Nanobody variants against an EthD family reductase

A glutamate on a helix was the only charged residue in an otherwise largely nonpolar site on the target, a bacterial EthD family reductase. Every structure and binding outcome described here was computed, not measured.

Target sequence: MIKVSVLYPKGENITFDTDYYCNKHIPLAKARFGSTCKKVEVEAGIGEEAPYIAVGNLYFESVEAFQFAFAQHEAELMGDVVNYTNATPVVQMSKVLIS

Starting nanobody: QVQLVESGGGLVQPGGSLRLSCAASGIISDSSGAGWYRQAPGKQRELVARSTLLGRLYYADSVKGRFTISRDNDKSTVYLQMNSLKPEDTAVYYCNIFNYDEERGVYIFSWGQGTQVTVSS

Predicted structure:
Amino acid sequence: MIKVSVLYPKGENITFDTDYYCNKHIPLAKARFGSTCKKVEVEAGIGEEAPYIAVGNLYFESVEAFQFAFAQHEAELMGDVVNYTNATPVVQMSKVLIS
Amino acid sequence: QVQLVESGGGLVQPGGSLRLSCAASGIISDSSGAGWYRQAPGKQRELVARSTLLGRLYYADSVKGRFTISRDNDKSTVYLQMNSLKPEDTAVYYCNIFNYDEERGVYIFSWGQGTQVTVSS
Repeated sequence: MIKVSVLYPKGENITFDTDYYCNKHIPLAKARFGSTCKKVEVEAGIGEEAPYIAVGNLYFESVEAFQFAFAQHEAELMGDVVNYTNATPVVQMSKVLIS
Repeated sequence: QVQLVESGGGLVQPGGSLRLSCAASGIISDSSGAGWYRQAPGKQRELVARSTLLGRLYYADSVKGRFTISRDNDKSTVYLQMNSLKPEDTAVYYCNIFNYDEERGVYIFSWGQGTQVTVSS
């Protein structure tokens, strides 16, 4: 089990539409990934000093499963990002050690 | 971190052609996604063309058959050949790369600063 964390950094003039992300973008991603994506979490940063305004976590069985699924839907998913943020996301892939 | 610089924009007559270039400051791997977006005045930024991580090509319906995305990984450069240009193609064009940063162990979305394309008689 691996976790793909999409981290949206805070910054001057950075905006994030949480309603669109939760109600439009994430449902789109889930519909496209289907059963390949095992779990999704969406987090909002707490406090003005939090380094990320939002975090999306997506869970896959392997890095290869994620890479293959994302490549099938990359154009549509990347095209939707401008609809909810002007942040430059950072993506970290992690092995889940305890859950 | 990859820095992106777009070039090749300008003023062109309807029916003309332009070739946009996006030079990256780092190595672009074969597994990187790359794309071109545009933003017309008063509109949201929209996807124009993308070369996915697996090398599949995507084009917006409004540009199919007229625009061609290509890449030269040896030069770390992404291109957009724009033919049969129309006034509706007038916009600021932005390059985007989704790339694995081996030093940081993460994927990074990088945007260029944009290049203006104006199609008018």

Residues are numbered sequentially along each chain, not by an antibody scheme. In the starting model that glutamate, target E74, formed a salt bridge with binder R50. The binder's CDR2 and framework covered the helical stretch around it, while CDR3 reached the target strand around V91. Each variant was built on and compared with the reference, meaning the best design so far.

The first mutation, G33->S, replaced a CDR1 glycine that only grazed target E74. Predicted affinity was essentially unchanged, and the starting design remained the reference. The serine hydrogen-bonded to E74, but contacts elsewhere with target V91 and V82 were lost, perhaps offsetting the new bond.

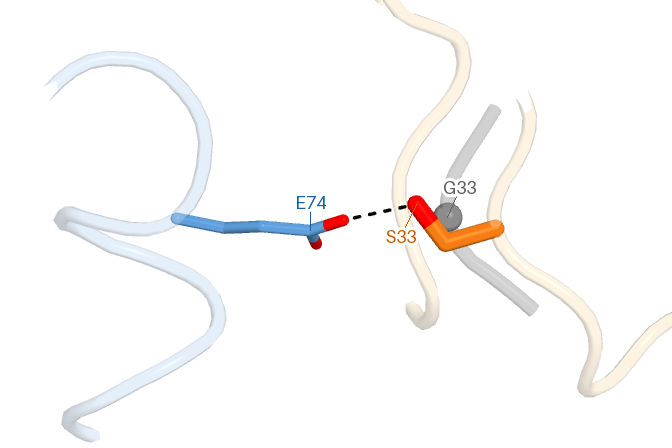
G33->S beside target E74, with the old side chain gray, the new one orange and target residues blue. Dashes in these pictures mark polar contacts in a single prediction; the description keeps to bonds found in a majority of the models.

G33->S/F109->M paired that serine with a change to a CDR3 phenylalanine lying against target M78, P89 and V91. Computed binding went up, and this variant became the reference. S33 again bonded to target E74, while M109 met target M78, T88 and P89. Since serine alone had been neutral, the flexible methionine probably made the difference by fitting this surface better, although it was never tested without S33.

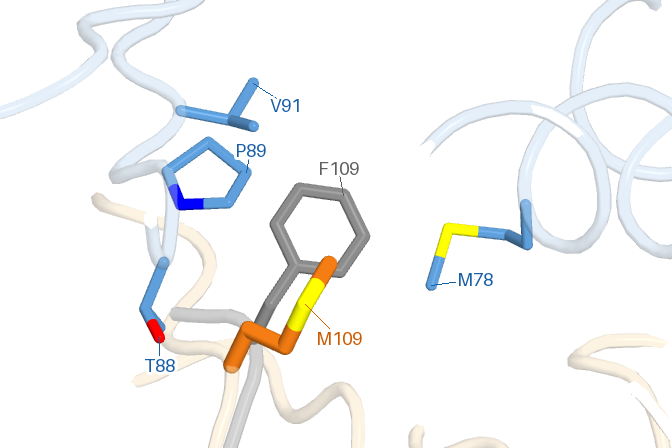
F109->M with target M78, T88, P89 and V91.

L54->P altered a CDR2 leucine resting on target A71. Predicted affinity fell sharply, and the variant could not be placed reliably on the target. Proline restricts the backbone and may have distorted the loop.

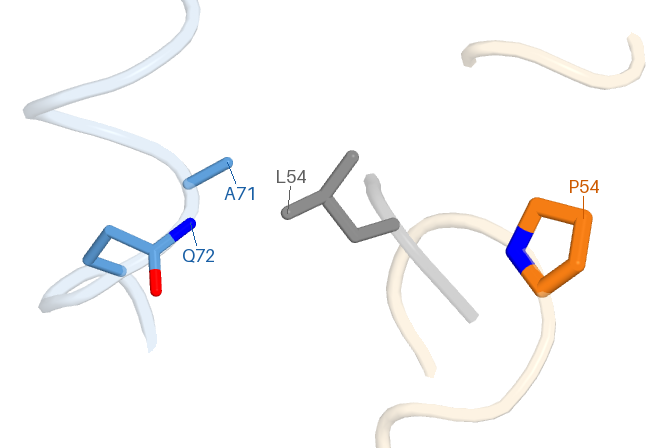
L54->P laid onto the earlier design's pose, with target A71 and Q72.

Y58->W enlarged a CDR2 aromatic residue in contact with target A75. Predicted affinity rose, and the mutation was carried forward. Tryptophan touched the same alanine, so the contacts did not explain the gain.

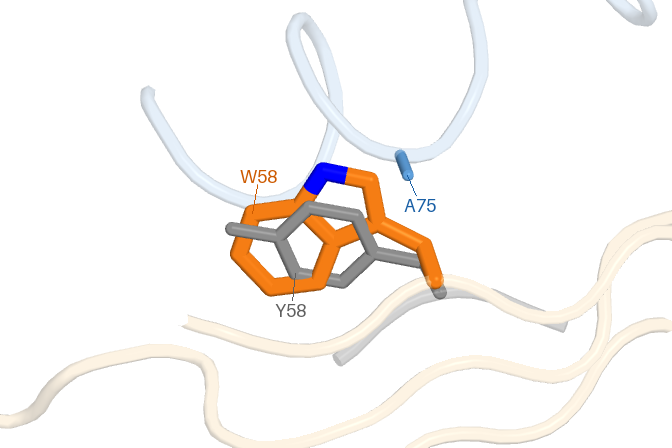
Y58->W with target A75.

In R56->K/Y107->N, the CDR2 arginine had only brushed target Q72, whereas the CDR3 tyrosine had hydrogen-bonded to target Q67, leaned on M93 and paired its backbone with that of V91. Computed binding went down steeply. K56 made no lasting contact, and N107 kept only the backbone bond. Loss of the aromatic side chain was a plausible cause, but neither mutation was tested alone.

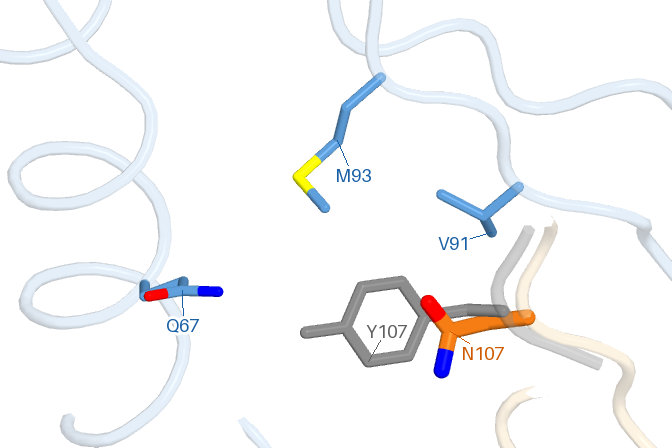
Y107->N with target Q67, V91 and M93.

S33->N/R50->M changed two partners of target E74: the hydrogen-bonding serine and the salt-bridging arginine, which also touched target M78. Predicted affinity held about level, and the reference was retained. N33 bonded to E74 and reached M78, while M50 lay along target E74, A75 and M78. Binder Y37 and M109 lost contacts with M78. The new packing may have compensated for the missing salt bridge.

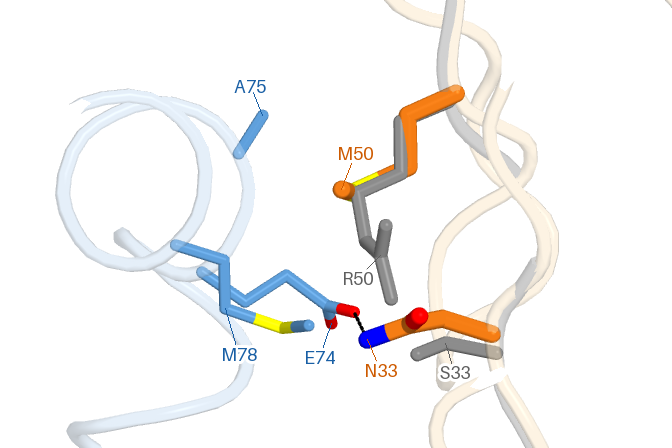
S33->N/R50->M with target E74, A75 and M78.

W58->E put an acidic side chain in place of the tryptophan on target A75. Computed binding went up by a large margin, making this the new reference. E58 itself scarcely reached A75. Binder Y37 moved its hydrogen bond from the backbone of target M78 to that of A75 and traded contact with target V82 for G79, while binder R50 added packing against target E74. This rearrangement may have helped, but the contacts at position 58 did not explain why both tryptophan and glutamate outperformed tyrosine.

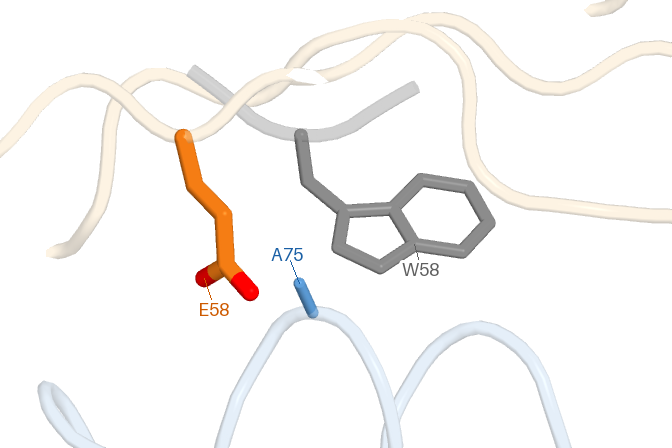
W58->E with target A75.

At the base of CDR3, N96->Y replaced an asparagine in marginal contact with target M78. A large fall in predicted affinity followed. The tyrosine pressed against M78, but binder R50 lost its contact with that methionine, and binder T52 no longer met target E74. The bulky ring may have crowded the center of the interface.

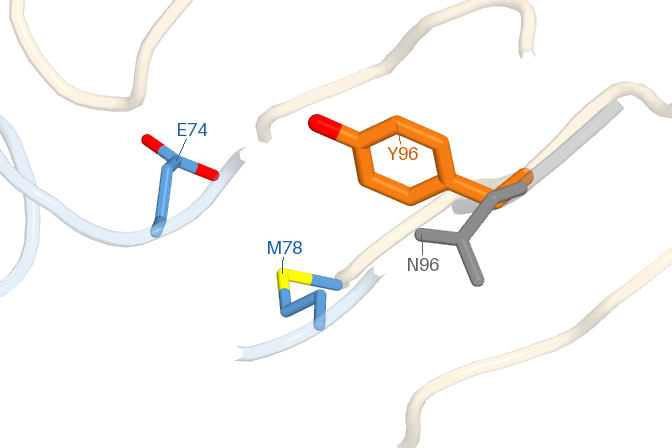
N96->Y with target E74 and M78.

L53->P/I108->T changed a CDR2 leucine whose backbone hydrogen-bonded to target E74, and a CDR3 isoleucine that skimmed target T88, P89 and V90. Computed binding dropped far below that of the reference. The pose shifted, and neither new residue held a steady contact. Proline lacks the amide hydrogen needed to bond to a carboxylate, which offered a likely reason, although the threonine could also have contributed.

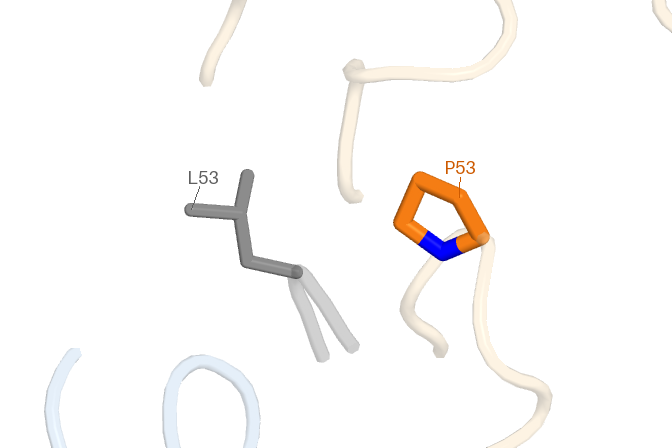
L53->P, with the old binder laid onto the new pose.

L54->V shortened the leucine that now touched target F68 and A71. Predicted affinity showed little change, so the mutation was not kept. Valine retained only A71, suggesting that the contact with F68 was worth little.

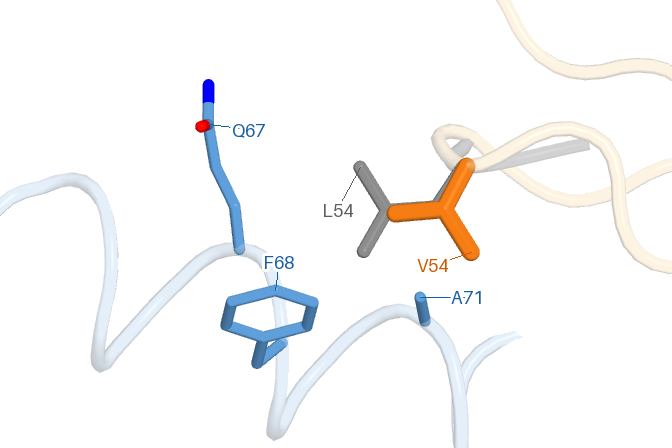
L54->V with target Q67, F68 and A71.

R50->W replaced the CDR2 arginine that lay across target E74, A75 and M78 and formed the salt bridge. Computed binding went down markedly. Tryptophan touched all three residues and hydrogen-bonded to E74, but binder Y37 returned its bond to the M78 backbone, and binder M109 lost both a contact with target V81 and a backbone bond to target P89. The rigid, neutral ring apparently gave up the charge pairing while disturbing other contacts.

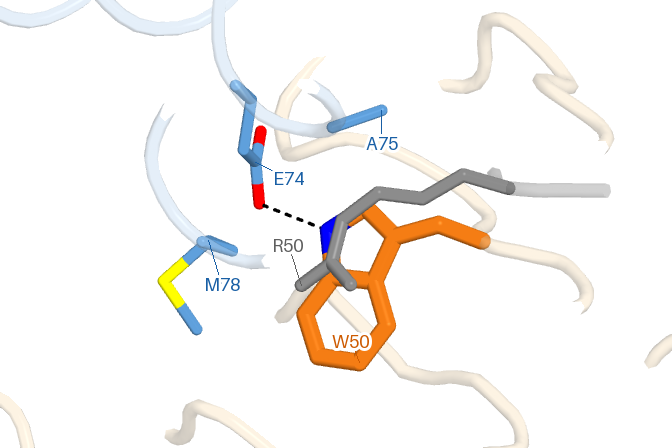
R50->W with target E74, A75 and M78.

S51->N altered a CDR2 serine at the fringe of target E74. Predicted affinity stayed about the same, and the reference stood. The asparagine had no persistent target contact, consistent with a position that contributed little directly.

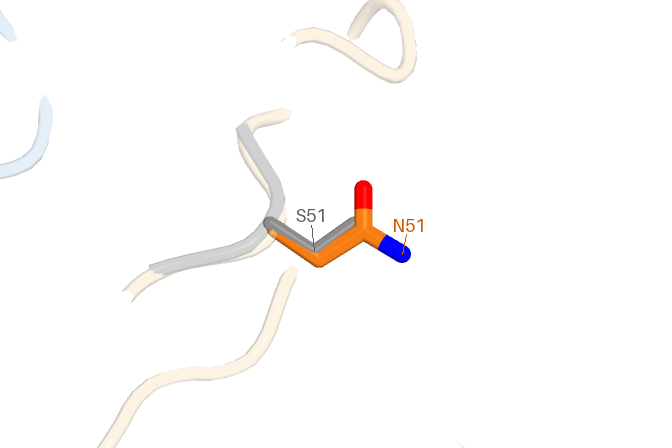
S51->N in the binder.

N96->Q added one methylene to the asparagine that just reached target M78. There was no appreciable change in computed binding, and N96 was retained. Glutamine lay against M78 and hydrogen-bonded to its backbone, to no evident benefit. A slender, flexible side chain seemed to fit where tyrosine had not.

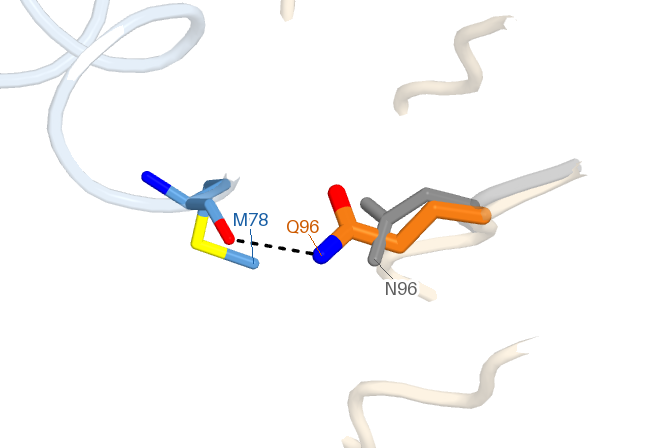
N96->Q with target M78.

L54->D introduced a charge in place of the leucine on target F68 and A71. This left predicted affinity roughly where it was, and the reference did not change. Aspartate kept the A71 contact and hydrogen-bonded to target Q72. Tolerance of both valine and aspartate suggested that proline's earlier effect arose from the backbone.

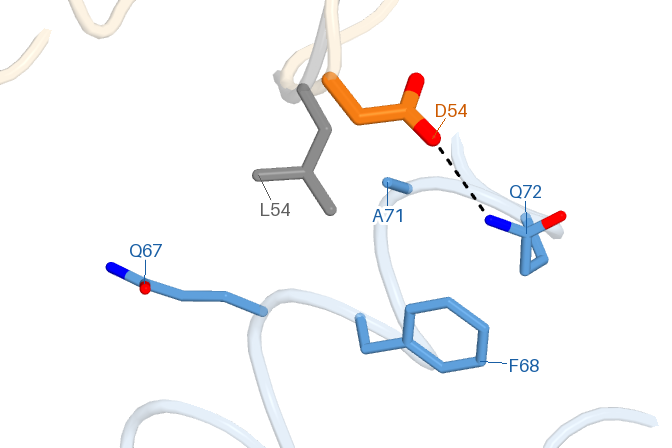
L54->D with target Q67, F68, A71 and Q72.

F98->K replaced a CDR3 phenylalanine nestled among target F70, M78 and V91. Predicted affinity fell heavily, and no dependable pose emerged. Lysine probably removed important packing while bringing an unpaired charge into a hydrophobic patch.

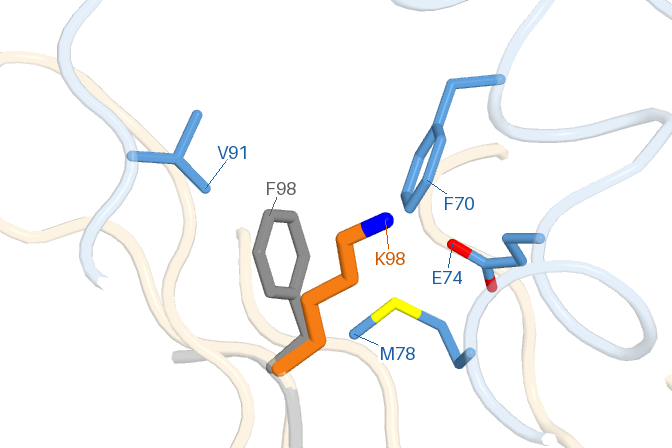
F98->K laid onto the earlier design's pose, with target F70, E74, M78 and V91.

R50->L substituted a branched nonpolar residue for the arginine spanning target E74, A75 and M78. Computed binding went down substantially. Leucine still touched E74 and A75 but lacked both the salt bridge and the M78 contact. Methionine, tolerated earlier alongside binder N33, had reached M78, so length and flexibility may have mattered as well as charge.

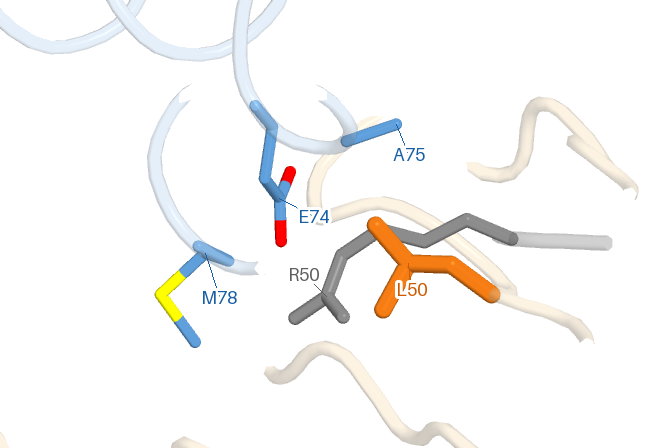
R50->L with target E74, A75 and M78.

Y107->W enlarged the CDR3 tyrosine that rested on target M93 and shared a backbone hydrogen bond with target V91. Predicted affinity was comparable to that of the reference, which was kept. Tryptophan preserved the backbone bond but not the M93 contact. Asparagine had done the same in the much poorer R56->K/Y107->N variant, so these contacts did not account for the difference.

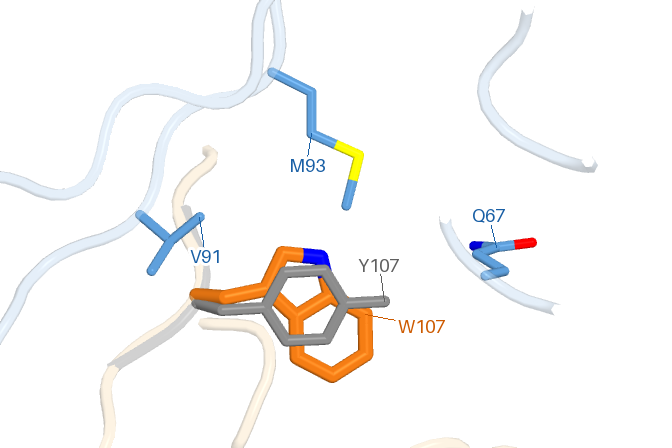
Y107->W with target Q67, V91 and M93.

The best design overall carried G33->S/Y58->E/F109->M. Its predicted affinity was far above that of the starting nanobody, and its interface was modelled with confidence.

Final nanobody: QVQLVESGGGLVQPGGSLRLSCAASGIISDSSSAGWYRQAPGKQRELVARSTLLGRLEYADSVKGRFTISRDNDKSTVYLQMNSLKPEDTAVYYCNIFNYDEERGVYIMSWGQGTQVTVSS

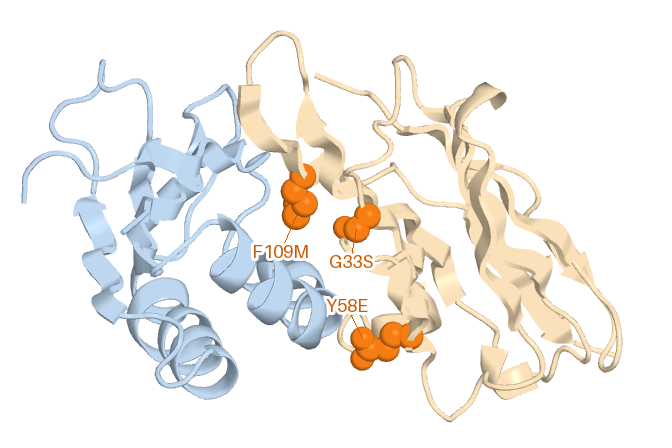
The whole final complex, with the target pale blue, the binder pale orange and the side chains that differ from the start as orange spheres.

Overall, the predictions favored a binder that gave target E74 polar partners and covered the neighboring hydrophobic surface. E74 was held by binder S33, the backbone of L53 and the long, positive side chain of R50, for which methionine was an adequate substitute when paired with N33. The hydrophobic surface suited an aromatic binder F98 against target F70, M78 and V91, and a flexible binder M109 against target M78, V81 and P89. Binder V106 and an aromatic residue at 107 followed the target strand, while framework Y37, R45 and L47 covered target A75, G79 and V82. Glutamate was preferred at binder position 58 despite minimal contact, and positions 51 and 54 allowed some variation.

The predictions argued against proline at binder position 54 and probably 53, lysine at 98, a bulky ring at 96, tryptophan or leucine at 50, and the combination of K56 and N107. An added hydrogen bond alone was not enough to raise predicted affinity for this target.